Target (subtilisin inhibitor domain-containing protein from Amycolatopsis): MPLSTFAAVATLLAVAAPAHHDSSLTLTLRDDAGRIASVTLDCGPAGGSHPQHDRACQTLDSVDGDFDRLPQEQLLCPMIYAPVTATATGHWHARPVGFSRSYPNQCSANAGTASVFDFS

Starting nanobody, numbered sequentially along the chain: QLQLVESGGGLVQPGGSLRLSCAASGFTGSSYDMAWVRQPHGKGLEYIATIVKETGDTYYSDSVKGRFTISRDNAKNTLYLQMNSLKPEDTAMYYCARLALEGGKFKEYKGQGTQVTVSS

Predicted complex (target, then binder):
Amino acid sequence: MPLSTFAAVATLLAVAAPAHHDSSLTLTLRDDAGRIASVTLDCGPAGGSHPQHDRACQTLDSVDGDFDRLPQEQLLCPMIYAPVTATATGHWHARPVGFSRSYPNQCSANAGTASVFDFS
Amino acid sequence: QLQLVESGGGLVQPGGSLRLSCAASGFTGSSYDMAWVRQPHGKGLEYIATIVKETGDTYYSDSVKGRFTISRDNAKNTLYLQMNSLKPEDTAMYYCARLALEGGKFKEYKGQGTQVTVSS
């Protein structure tokens, strides 16, 4: 009788796991006419529809996702009043995020959020 | 090609209800921020309800908050506006709009609209 040495090979089927991100946010900009533009920003790893998600994630990592602590950038902004409201919702790791702040124009919003709300 | 077709408008008494529909074709509606926009005769556009892409978060103008509800059916690629407690001030042409930020600028595509008239 041949010795059957079928070791039970636990075949780990490589099931494609859903994409996992430590943090996921929806960022919106709303103008005074009521127009809205939004992006998704995923971090850890970086992703989503934000066109600069790598930079935005690095910036948010530096403040542990606390939008109120984002560094002020030195930008020369025009004195044009075209107000925008920047809003972030979602989670940073396990912490819920709720941020909303109005700025006199998009340039000021970029300066005030370290360009996290720059969707261009 | 890209089309937005509004329907469901008509004549209704004050206090009544209507449901508007917007059939989208040529693009996936859930991939864009979508809005209902109205224009009373001889007046400017008012963005009254927006639904954020993918998440489905909603925003309303103060003029309709609590009375109107925006929703979408992703399987039908259709946007809805449920209008309750209608007032004569709600008389307007109603448009469905696709919103995007392209090259740092808001871009919007509107359909041809459907007339809503609220009168005794």

Every structure and effect described here was predicted by computation, and none was measured.

## Design 1: Tyr59→Phe

Binder Tyr59, just past CDR2, rested against target Ile36. Replacing it with Phe left predicted affinity essentially unchanged, and the starting design was retained. Phe59 still met Ile36, which suggests that the ring made this contact and the hydroxyl added little.

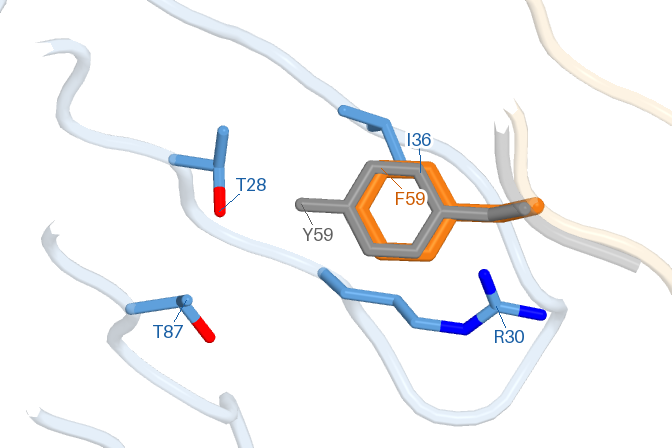
Tyr59→Phe near target Thr28, Arg30, Ile36 and Thr87, with the old side chain gray, the new one orange and target residues blue. The close-ups each come from a single predicted structure, whose polar contacts are dashed; the text goes by what most predictions agree on, which may be fewer bonds.

## Design 2: Phe106→Tyr

Phe106→Tyr added a hydroxyl to a CDR3 ring that lay against target Asp31, Arg35, Ile36 and Ala37. Predicted affinity fell. The complex could not be modelled reliably, but the hydroxyl may have lacked room or a hydrogen-bond partner.

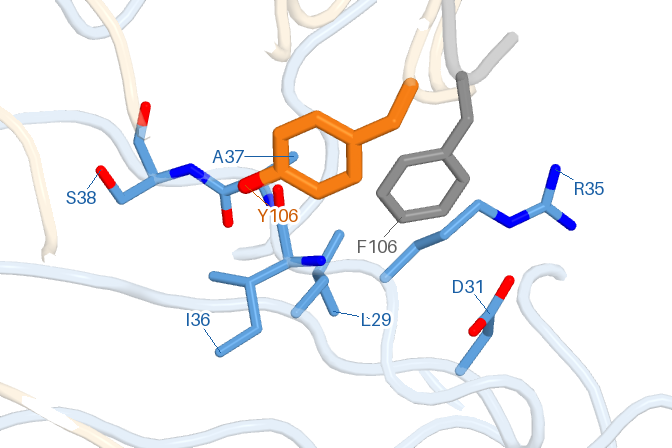
Phe106→Tyr overlaid on the earlier pose, with target Leu29, Asp31 and Arg35 to Ser38.

## Design 3: Lys53→Tyr and Phe106→Met

This design paired Phe106→Met with Lys53→Tyr in CDR2, where the lysine had hydrogen-bonded to the backbone of target Ser38. Predicted affinity fell sharply, and no dependable binding geometry emerged. Losing the lysine's amino group or swapping a rigid ring for a flexible chain could each have contributed.

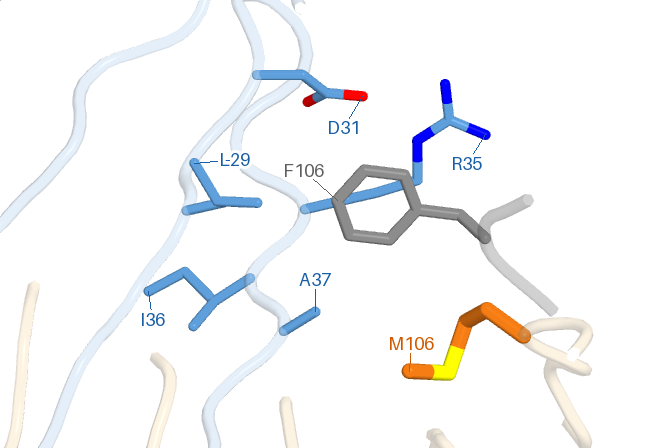
Phe106→Met overlaid on the earlier pose, with target Leu29, Asp31 and Arg35 to Ala37.

## Design 4: Thr50→Asn and Leu101→Gln

Thr50, at the base of CDR2, touched target Ile36, while Leu101 in CDR3 touched target Ala37 and Phe119. Changing them to Asn and Gln brought a large fall in predicted affinity. The binder's placement became uncertain. Both substitutions offered polar amides to nonpolar partners, a plausible mismatch, although their effects could not be separated.

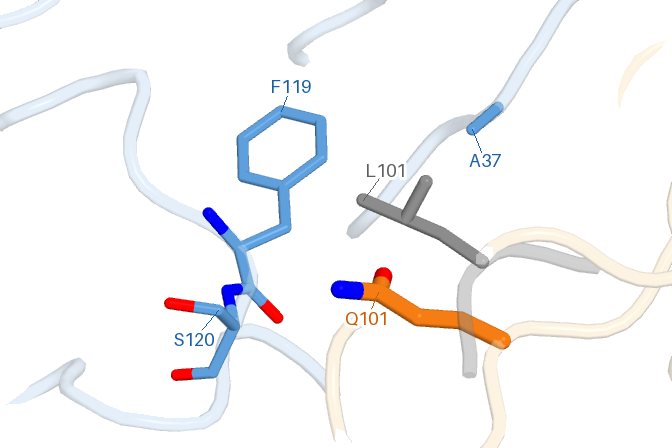
Leu101→Gln overlaid on the earlier pose, with target Ala37, Phe119 and Ser120.

## Design 5: Thr50→Leu

Thr50→Leu put a larger, fully nonpolar side chain at the contact with target Ile36. Predicted affinity fell. There was no trustworthy pose to inspect, but leucine may have been too bulky here despite suiting isoleucine chemically.

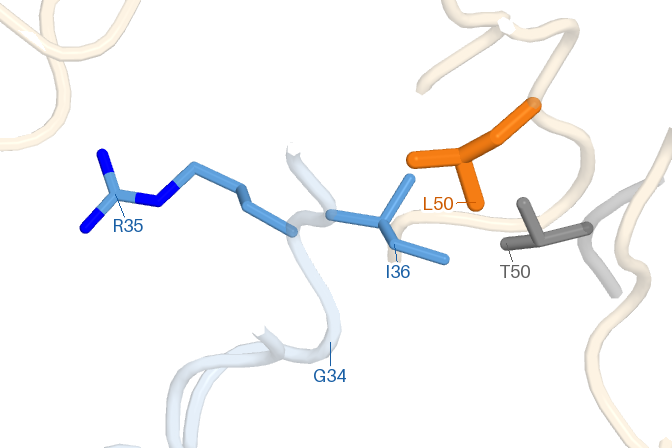
Thr50→Leu beside target Gly34, Arg35 and Ile36.

## Design 6: Glu108→Trp

Glu108, near the end of CDR3, only grazed target Arg35. With Trp in its place, predicted affinity fell steeply and the binding mode was unresolved. So slight a contact did not explain the loss; the large indole may have disturbed the binder's loop.

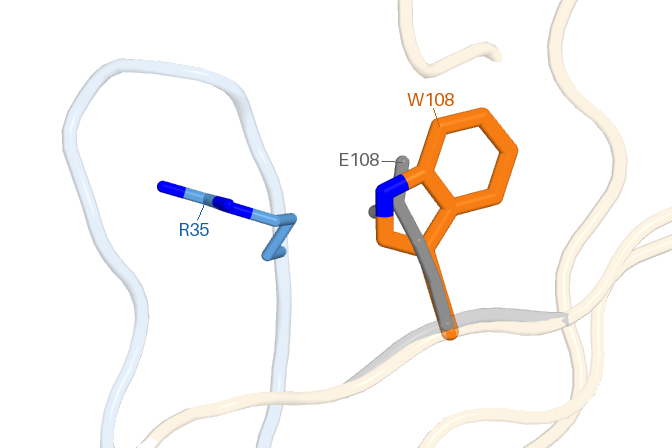
Glu108→Trp overlaid on the earlier pose, with target Arg35.

## Design 7: Lys53→Pro

Lys53→Pro replaced the CDR2 side chain that bonded to the backbone of target Ser38. The result was a fall in predicted affinity, with no well-defined complex. Proline cannot donate a hydrogen bond and also restricts the backbone, and either property could have mattered.

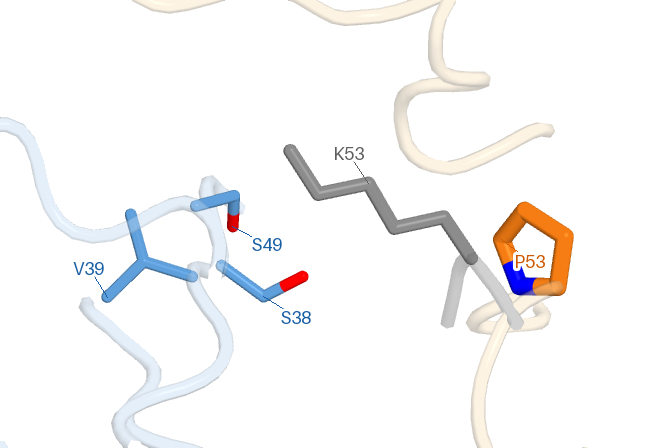
Lys53→Pro overlaid on the earlier pose, with target Ser38, Val39 and Ser49.

## Design 8: Glu54→Lys

Glu54→Lys reversed the charge of a CDR2 residue in faint contact with target Thr40. Predicted affinity fell, and the new contacts could not be assigned. A carboxylate may have suited the nearby threonine hydroxyl better, though the original contact was thin evidence for this.

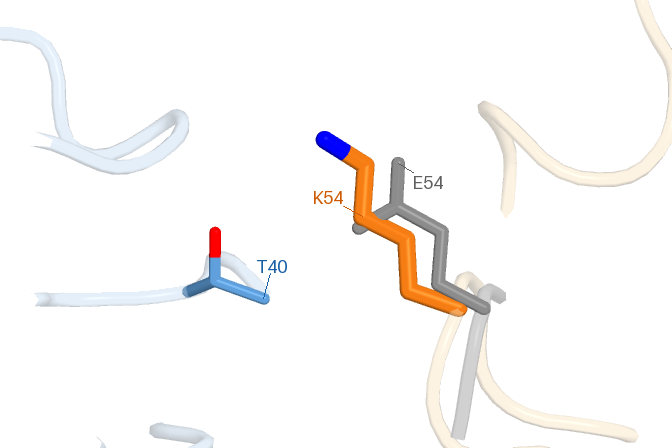
Glu54→Lys beside target Thr40.

## Design 9: Val52→Leu

Val52→Leu lengthened a CDR2 side chain that just reached target Thr26, Thr28 and Ser38. Predicted affinity rose sharply, making this the best design so far, and Leu52 was carried forward.

Leu52 settled against target Ser38. Nearby, binder Glu54 now lay against target Thr40 and hydrogen-bonded to both Thr40 and Ser49, while binder Leu101 lost its contact with target Ala37. Leucine probably filled the space better and seated CDR2 so that the glutamate could reach the two hydroxyls.

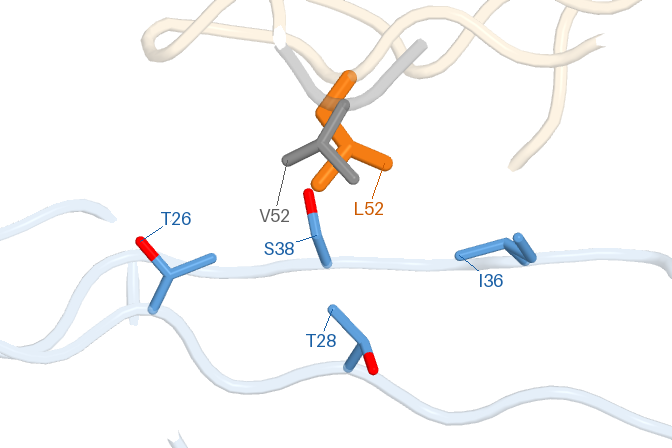
Val52→Leu among target Thr26, Thr28, Ile36 and Ser38.

## Design 10: Thr50→Tyr

In the Leu52 design, Thr50→Tyr introduced an aromatic ring where threonine had met target Ile36. Predicted affinity fell by a wide margin. The binder adopted a different pose, with Tyr50 against target Met79, Tyr81 and Pro104 and hydrogen-bonded to the Met79 backbone. As with leucine, the original site probably had too little room, and contacts elsewhere did not compensate.

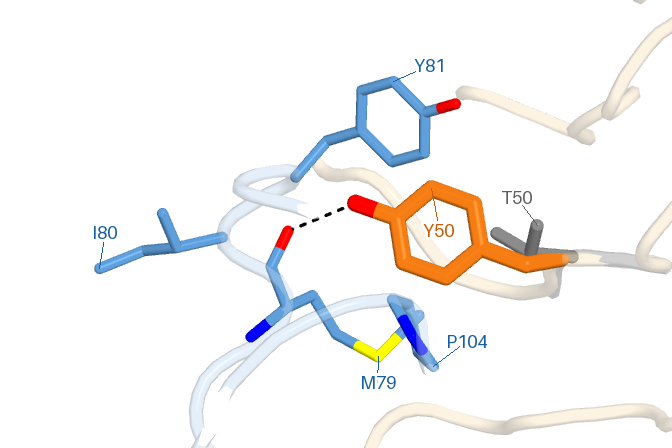
Thr50→Tyr with target Met79, Ile80, Tyr81 and Pro104, the earlier binder overlaid on the variant's pose.

## Design 11: Asp57→Ile and Phe106→Ile

Isoleucine replaced both Asp57 in CDR2, which had no persistent target contact, and Phe106, which lay against target Asp31, Arg35, Ile36 and Ala37. Predicted affinity rose, and both substitutions joined Leu52 in the best design so far.

Ile106 kept the same partners, so those contacts did not require an aromatic ring. Ile57 brushed target Thr89. The gain could have come from a better fit at 106, from removing a charge at the interface edge, or from both.

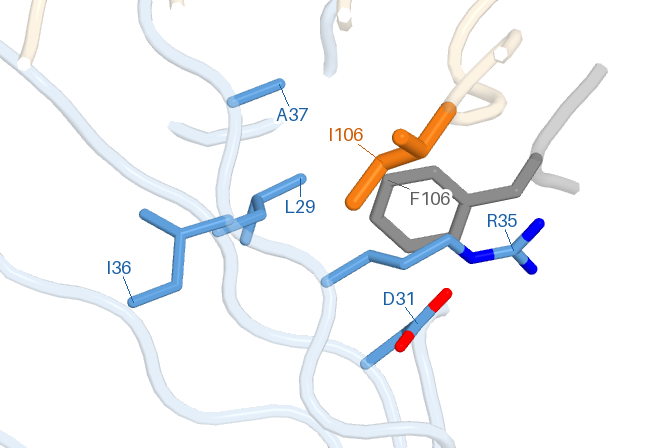
Phe106→Ile against target Leu29, Asp31 and Arg35 to Ala37.

## Design 12: Glu108→Trp

Glu108→Trp was now made in the best design so far, where the glutamate formed a salt bridge with target Arg35. Predicted affinity fell heavily, leaving no credible pose. Losing the charge pair probably contributed, but the substitution had also been costly when this contact was faint, so tryptophan's bulk may have mattered in both cases.

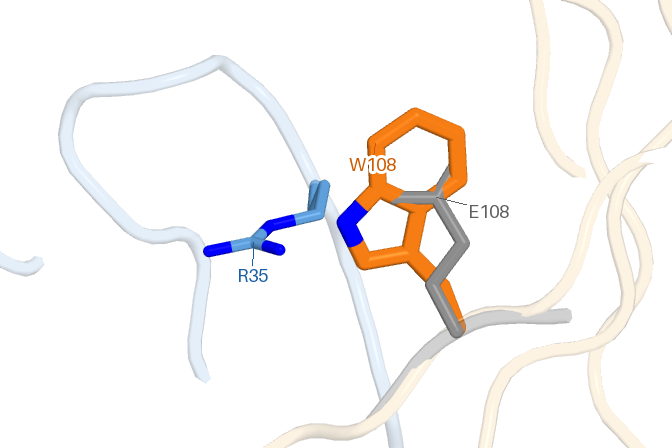
Glu108→Trp and target Arg35, with the variant overlaid on the earlier pose.

## Design 13: Leu101→Val and Ile106→Val

Two CDR3 side chains were shortened to valine. Leu101 had touched target Ala37, Ser38 and Phe119, and Ile106 had covered target Asp31 and Arg35 to Ala37. A steep fall in predicted affinity followed. The binder docked differently, with Val101 skimming target Thr89 and Val106 against target Pro96 and Val97. One or both valines may have been too short to fill the original site.

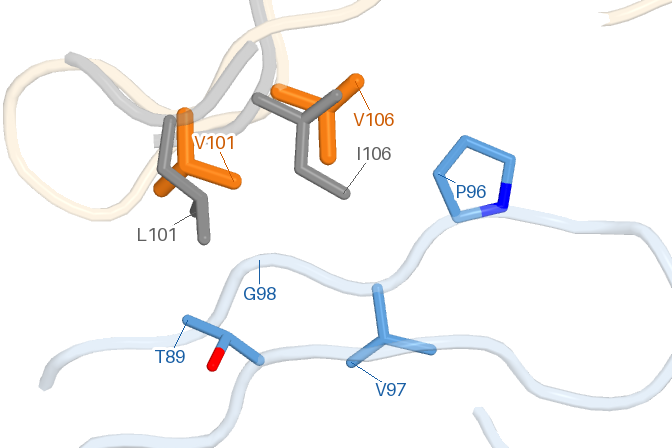
Leu101→Val and Ile106→Val with target Thr89 and Pro96 to Gly98, the earlier binder overlaid on the variant's pose.

## Design 14: Lys53→Pro

In the best design so far, binder Lys53 hydrogen-bonded to both the backbone and side chain of target Ser38. With Lys53→Pro, predicted affinity fell sharply. Pro53 made neither bond and scarcely reached Ser38. The fall was larger than in design 7, perhaps because the lysine had become more engaged.

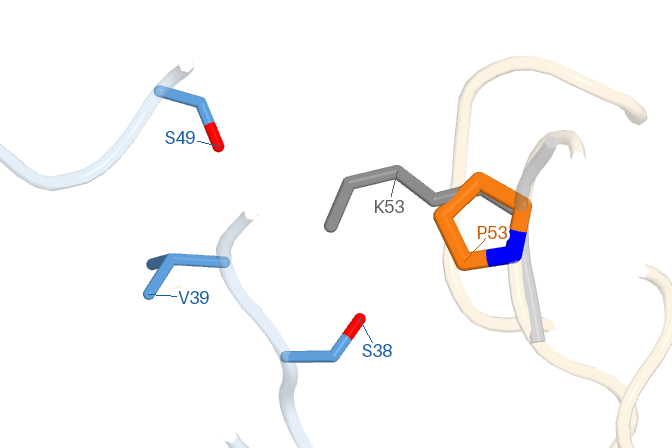
Lys53→Pro near target Ser38, Val39 and Ser49.

## Design 15: Asp33→Met and Leu99→Met

Asp33 in CDR1 sat against target Ala37 and Ser38, hydrogen-bonding to the serine's backbone and hydroxyl, while Leu99 in CDR3 leaned on target Arg35. When both became Met, predicted affinity fell far, and the binder could not be placed with confidence. Methionine cannot reproduce the aspartate's hydrogen bonds, a likely cause, although neither substitution was tested alone.

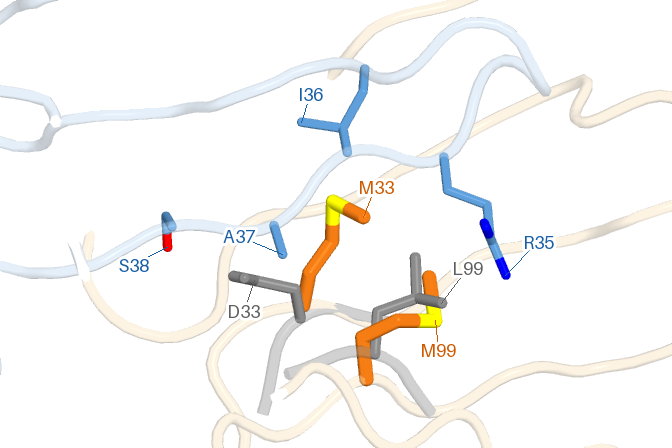
Asp33→Met and Leu99→Met overlaid on the earlier pose, with target Arg35 to Ser38.

## Design 16: Gly29→Phe

Gly29→Phe added a large side chain at a CDR1 position with no lasting target contact. Predicted affinity rose, and the substitution was kept. Phe29 made no consistent contact either, so direct contacts did not explain the gain. Replacing a flexible glycine may have steadied the loop leading to binder Asp33.

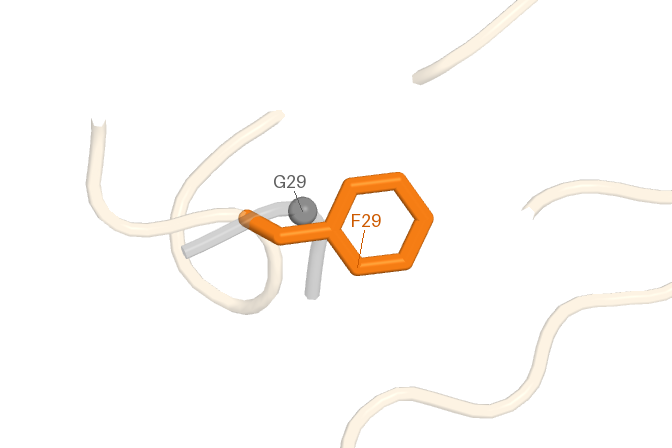
Gly29→Phe, with the earlier binder overlaid on the variant's pose and no target residue near enough to draw.

## What the predictions favored

Design 16 was the best overall, carrying Gly29→Phe, Val52→Leu, Asp57→Ile and Phe106→Ile. Its predicted affinity was far above that of the start, and its interface was modelled with confidence.

Final sequence: QLQLVESGGGLVQPGGSLRLSCAASGFTFSSYDMAWVRQPHGKGLEYIATILKETGITYYSDSVKGRFTISRDNAKNTLYLQMNSLKPEDTAMYYCARLALEGGKIKEYKGQGTQVTVSS

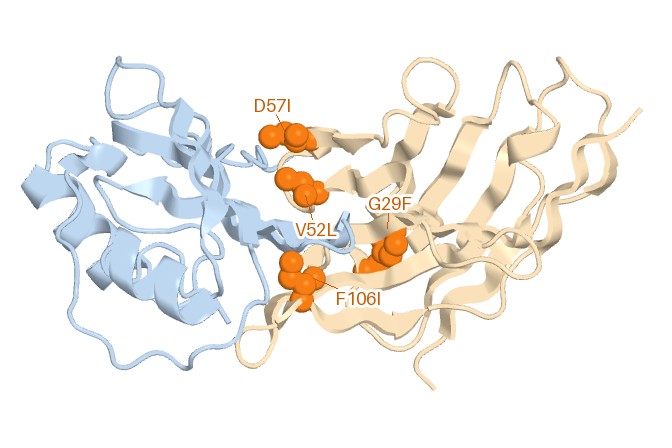
The final complex, with the target pale blue, the binder pale orange and side chains that differ from the start as orange spheres.

The predictions favored a binder that gripped the target strand from Gly34 to Thr40 with both hydrogen bonds and nonpolar packing. On the polar side, binder Asp33 and Lys53 bonded to target Ser38, and binder Glu54 to target Thr40 and Ser49. Leucine at binder position 52, also against Ser38, gave the largest predicted gain.

On the nonpolar side, medium-sized aliphatic side chains were favored. Binder Leu99 met target Arg35, binder Leu101 met target Leu29, Phe119 and Ser120, and binder Ile106 spanned target Leu29 to Asp31 and Arg35 to Ala37. Target Ile36 was suited by a small threonine at binder position 50 and either Tyr or Phe at 59. Binder Tyr47, Ile57 and the Gly104 backbone completed the interface, reaching target Gly34 and Arg35, Thr26, and Ser120, respectively. Away from the contacts, Phe was preferred to Gly at binder position 29.

The predictions argued against larger residues at binder position 50, proline at 53, lysine at 54, tyrosine at 106 and tryptophan in place of Glu108. With less certainty, because the substitutions came in pairs, they also disfavored replacing Asp33, making 101 polar, or shortening 101 and 106 to valine.